Client: Here is the target, a NUDIX hydrolase from Alphaproteobacteria: MSAMQFAALPYRVVEGRTEVLLVTSRETRRWVIPKGWPMKGKRPHQAATREAFEEAGVKGEAAPAPVGGFTYWKKLGRKRLLCTVEVFLMAVTAELKVWPERRQRKRRWFPAEEAAAQVEEPGLAAIIRESVLSVPPEPKSSSDQG

And here is the starting design, a 64-residue minibinder: MDEFYNELLRDVNNDMPGKAEAFAEALAETDDEDEKAELKRMFAEKAAQFKRQRNRIEKEFLNR

Here is the predicted structure of the unmutated complex.
């Protein structure tokens, strides 16, 4: 069974520092990023931003190219499923007060290094550390794309 | 029927009620009719996403 999921890594830049948004998982209350299964008629980054809206109550822009991927084992009773997750960096442009999973999950902004320490999956932690180091602290300066 | 297949279907089926409740709560707290319509459309797409996932699981195990 192939198990592919798409995830958003929502971020913002506050006074030159990058922060990322995490949400708690519904059952184990671990800090994770929004993710879900493929959606027919949507490209992977579009599916990822939809999950960010539903799970974290944010809107924003994500590029079509993923910034990384990680795997994790999903427990299914006494068995397990290897899940592959493609991660899309998402610049947050709005935070909503009402959204579908508002009562099921907490959401919180973390400095990027603290966010990486909070997540359980080593591959996800590495992605958080690497992708936010590649994001300019002030994204409005785009005249020289080197 | 393989026990792994049954556990995988159970996992998918157990996830959907929480998603349905999430959309119902958001609809109840939304006054704007255009925003309500958008939430209803999003829920329909979510339900279709789950139906496709169940169908994919069934096809992989029953046809192999």

Where does it sit?

Consultant: Its two helices lie across a site with greasy spots at the target's W37, F53, L76 and P100, acidic groups at E51, E54, E55 and E101, and basic ones including R26, R50 and K74. The structures and binding changes all come from computation, with no measurement to confirm them. Mutations are always in the binder, and each mutant is built on and compared with the best design so far.

Client: After F23M and A26G, how well does this binder bind?

Consultant: Probably far less well, and it cannot be placed reliably. In helix 1, both original residues rest on the target's P100, with F23 also against E54. Losing a ring and a methyl plausibly strips that cover, and glycine can loosen a helix.

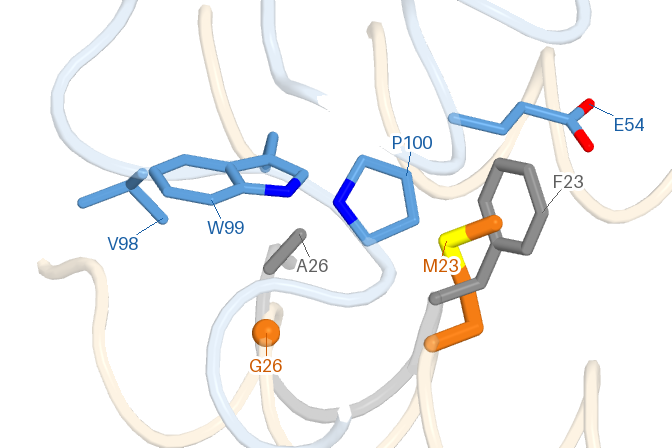
F23M and A26G near the target's E54 and P100, with old side chains gray, new ones orange and target residues blue. Only one of the repeated predictions is pictured each time, with dashes for its possible hydrogen bonds; only those that persist from model to model count as bonds in the text.

Client: Tell me if L39I with I57L compromises binding.

Consultant: Yes, severely, according to the prediction. In helix 2, L39 touches the target's F53 and I57 its M1, but neither replacement keeps a steady contact. The swaps only move a branch, so shape seems to matter beyond greasiness.

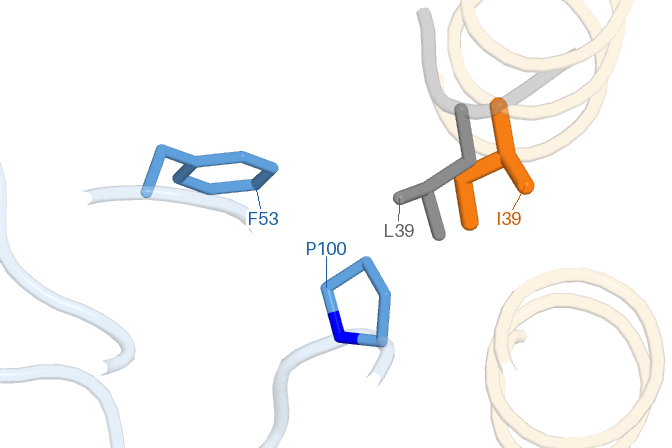
L39I beside the target's F53 and P100.

Client: How do F4Y and Q49R alter the way the binder recognises the target?

Consultant: Predicted recognition worsens greatly, leaving no dependable pose. F4 lies against the target's L76 and K79, while Q49 hydrogen-bonds to the backbone of W37. An added hydroxyl or a long, charged arginine could disturb these fits.

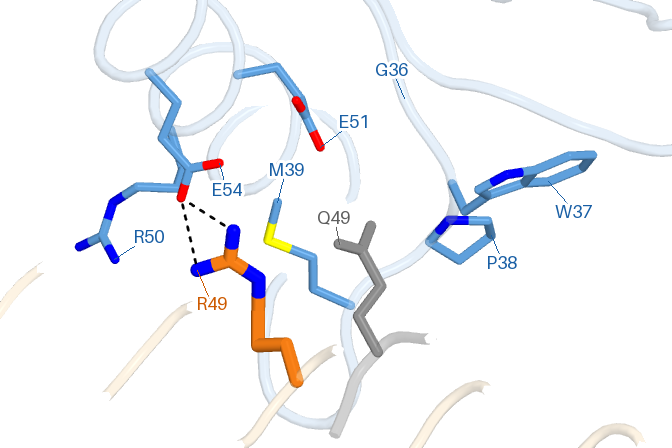
Q49R near the target's W37, M39 and E51.

Client: After E7L and D15E, how well does it bind?

Consultant: Probably better, so both are carried forward. L7 keeps the contact with the target's L76 and adds K79, plausibly because leucine suits a greasy neighbour and a lysine's hydrocarbon stem. E15 loses the salt bridge D15 makes to the target's R26. That points toward L7, although neither mutation is tested alone.

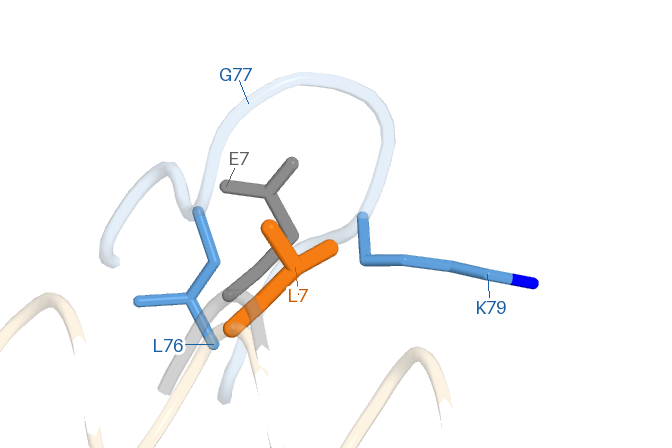
E7L beside the target's L76 and K79.

Client: Tell me if L7F with E25H compromises binding.

Consultant: Yes, the predicted loss is large. F7 spreads beyond the target's L76 and K79 to K75, R80 and L81, and H25 hydrogen-bonds to R103, which E25 only grazes. The binder's E3 loses a salt bridge to the target's R78, but the contacts hardly explain such a drop.

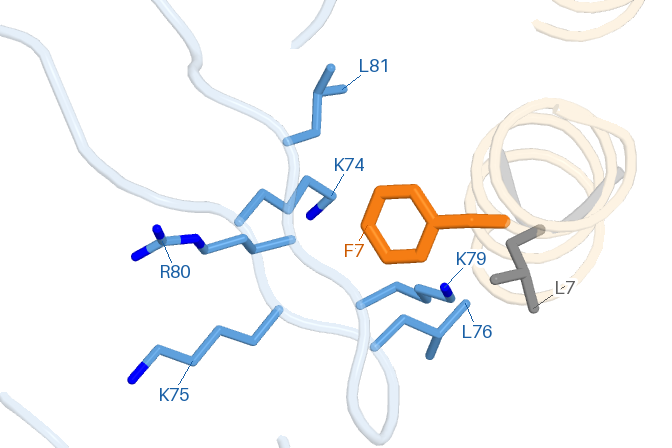
L7F among the target's L76, K79 and L81.

Client: How do A22V and I57Q alter recognition?

Consultant: It is predicted to worsen sharply, with no trustworthy placement. A22 nestles against the target's P100 and E101, where branched valine may not fit. Glutamine also makes position 57 polar, so the cause is uncertain.

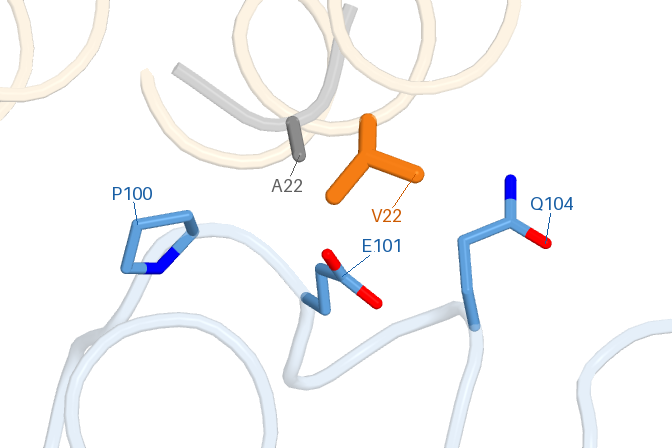
A22V near the target's P100 and E101.

Client: After L7Y and E25Y, how well does it bind?

Consultant: Probably less well. Y25 gains packing against the target's R102 and R103, but Y7 has no steady contact, giving up leucine's hold on L76 and K79. That loss may outweigh the gain.

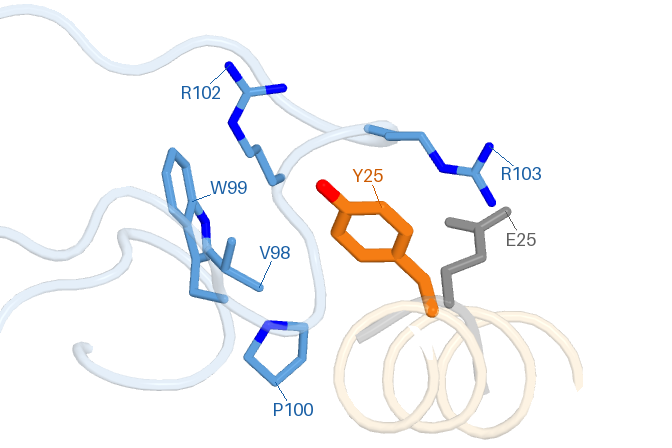
E25Y beside the target's R102 and R103.

Client: Tell me if E15S with A22V compromises binding.

Consultant: Yes, heavily in the prediction, and the pose is again uncertain. E15 only brushes the target's R26 and W37, so serine seems to have little to lose. The recurrence of valine strengthens the suspicion of crowding at the target's P100.

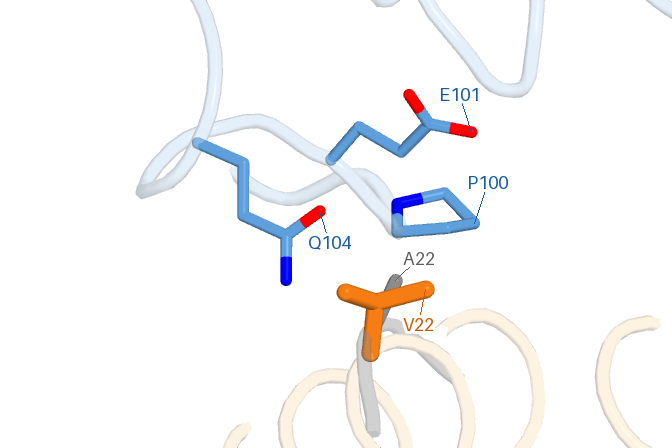
A22V near the target's P100, E101 and Q104.

Client: How do A26W and R52W alter recognition?

Consultant: Predicted recognition is far worse. The binder's W26 reaches beyond the target's P100 to F53, V98 and W99, while W52 adds P38 and M39 to the K40 contact. However, the binder's F4 leaves L76 and its L8 leaves M1, suggesting that the bulky rings shift the whole binder.

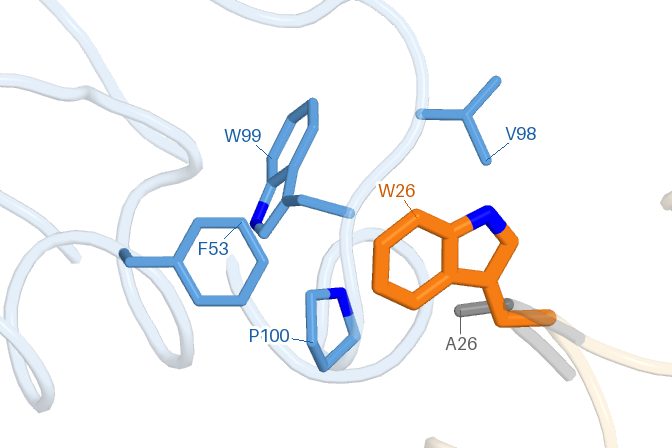
A26W among the target's F53, W99 and P100.

Client: After Q49E and R52N, how well does it bind?

Consultant: Probably less well. N52 still touches the target's K40. Q49 hydrogen-bonds to the target's W37 backbone and E51, whereas E49 bonds to the K40 backbone instead. Glutamate lacks glutamine's donor group and may be repelled by E51.

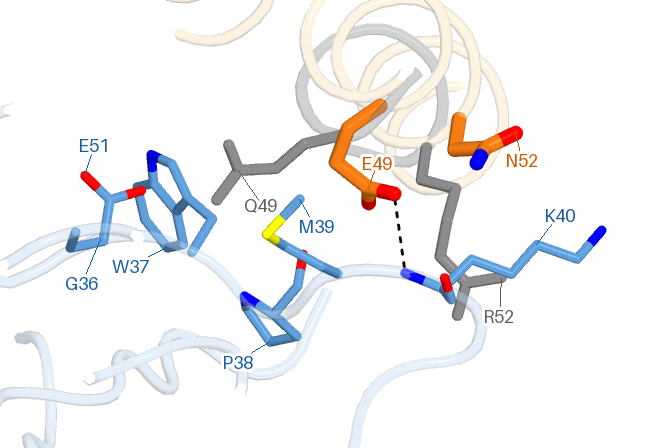
Q49E and R52N near the target's W37, K40 and E51.

Client: Tell me if L8V with A22G compromises binding.

Consultant: Yes, a steep decline is expected. The shorter V8 keeps the target's L76 but loses M1, and G22 only skims P100 and Q104, losing alanine's packing on P100 and E101. Both may leave gaps.

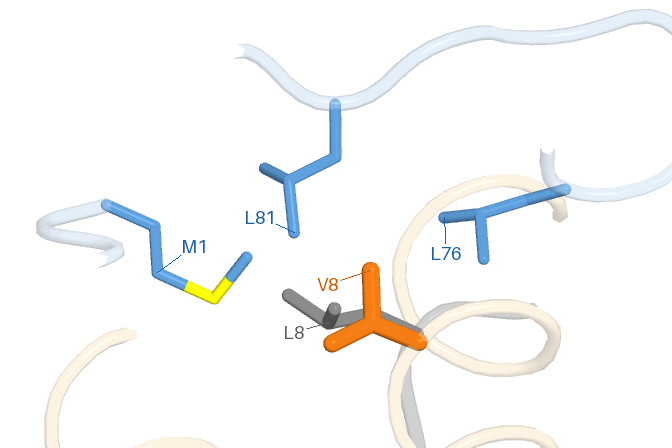
L8V near the target's M1 and L76.

Client: How do A22G and M42L alter recognition?

Consultant: It worsens greatly in the model. L42 retains methionine's contacts with the target's R50 and F53, while G22 again sits loosely at P100. The missing methyl is a reasonable suspect, though the binder's Q49 also loses packing on W37 and its bond to E51.

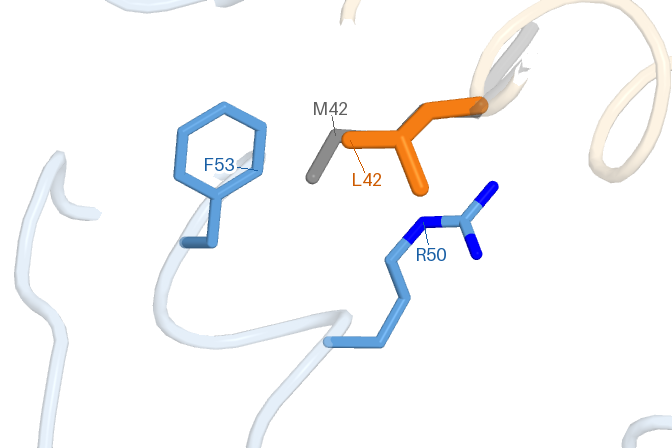
M42L beside the target's R50 and F53.

Client: After F50L and R56K, how well does it bind?

Consultant: Probably about as well, so the best design so far stands. F50 has no steady target contact and L50 only brushes W37. K56 keeps arginine's charge but touches the target's P38 more lightly. Both positions appear peripheral.

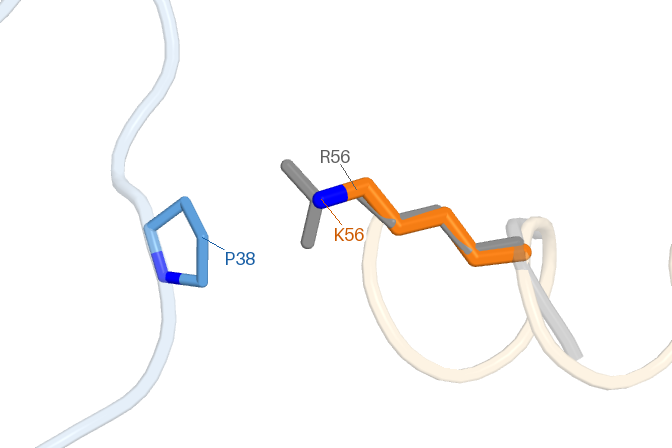
R56K beside the target's P38.

Client: Tell me if D11N with E15N compromises binding.

Consultant: Yes, predicted binding weakens. N11 still touches the target's L76 but, being neutral, loses the salt bridge to K74. N15 only grazes R26. Removing two acids near these basic target residues likely costs attraction.

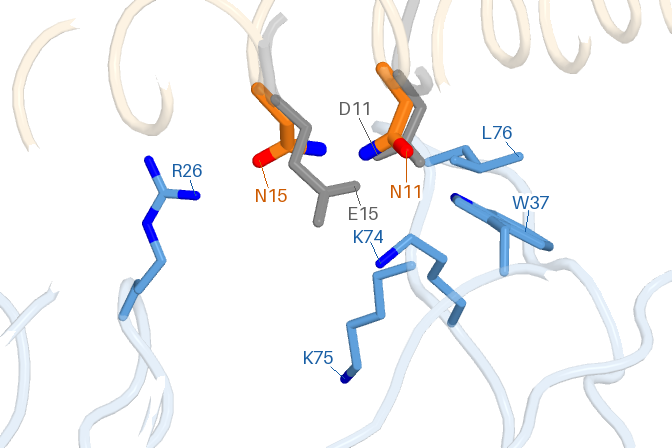
D11N and E15N near the target's R26, K74 and L76.

Client: How do L8A and K19I alter recognition?

Consultant: Predicted recognition deteriorates badly, with no reliable pose. L8 contacts the target's M1 and L76, and K19 forms salt bridges with E55 and E101. Alanine offers less packing, and isoleucine cannot pair with acids, so either could be responsible.

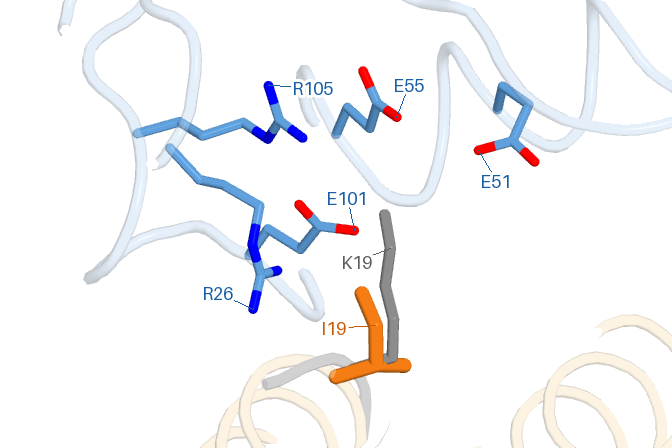
K19I near the target's E55 and E101.

Client: After L7K and E15N, how well does it bind?

Consultant: Probably less well. N15 hydrogen-bonds to the target's R26, but K7 loses K79 and scarcely reaches L76. A positive side chain seems a poor substitute for leucine beside a target lysine.

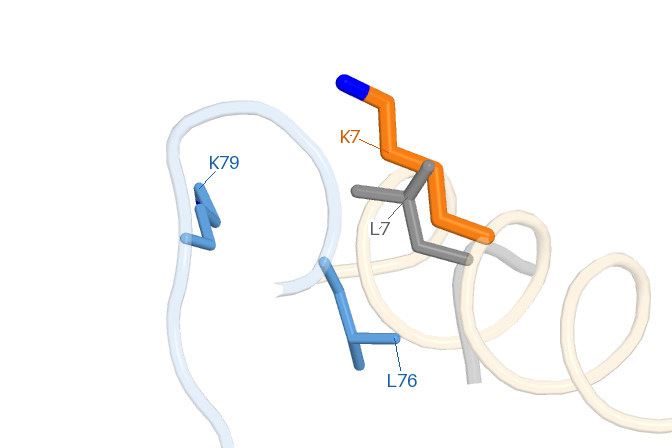
L7K near the target's L76 and K79.

Client: Tell me if G18H with F23Y compromises binding.

Consultant: It doesn't; it is predicted to strengthen it, and both are kept. H18 preserves glycine's backbone hydrogen bond to the target's Q104 and adds packing against R26. Y23 keeps the ring on E54 and P100, while its hydroxyl can account for a new hydrogen bond to E54. Both extend an existing fit, and the credit cannot be divided.

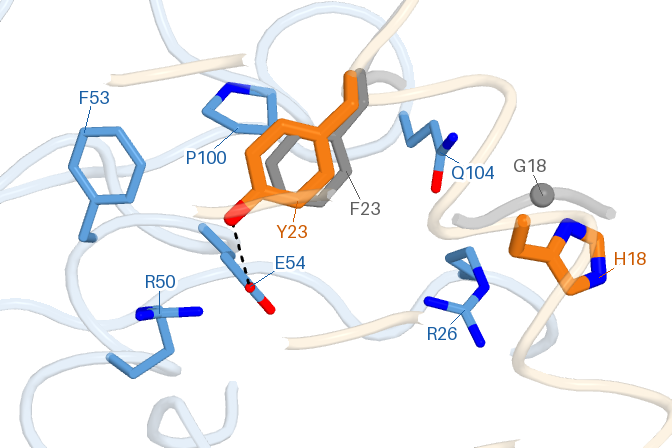
G18H and F23Y near the target's R26, E54, P100 and Q104.

Client: Which design is best overall?

Consultant: The one carrying E7L, D15E, G18H and F23Y: MDEFYNLLLRDVNNEMPHKAEAYAEALAETDDEDEKAELKRMFAEKAAQFKRQRNRIEKEFLNR

It is predicted to bind far better than the starting design, with a confidently modelled interface.

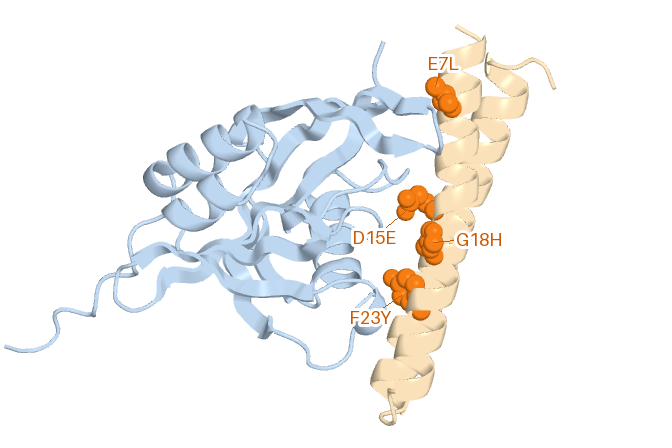
The final complex, with the target pale blue, the binder pale orange and changed side chains as orange spheres.

Client: What does this target want from a binder?

Consultant: Since the mutations come in pairs, single-position preferences are inferences. Around the target's P100, the predictions favor alanines at binder positions 22 and 26 and a ring at 23, ideally tyrosine bonding to E54. They favor leucine at 7 against the target's L76 and K79, F4 and L8 for nearby packing, histidine at 18 against R26, and L39 and M42 on F53.

They also favor complementary charges. In the final model, the binder's D11 and E15 pair with the target's K74, E15 also with R26, E29 with R102 and R103, and E45 with K42 and R50. The binder's K19 and K46 meet the acidic patch around E51 and E54, and neutral Q49 bonds to the target's backbone.

The predictions argue against growing or shrinking 22 and 26, putting rings or lysine at 7, shortening 8, giving 49 a charge, or removing the charge at 11 or 19. They favor a close fit at these positions over sheer added contact.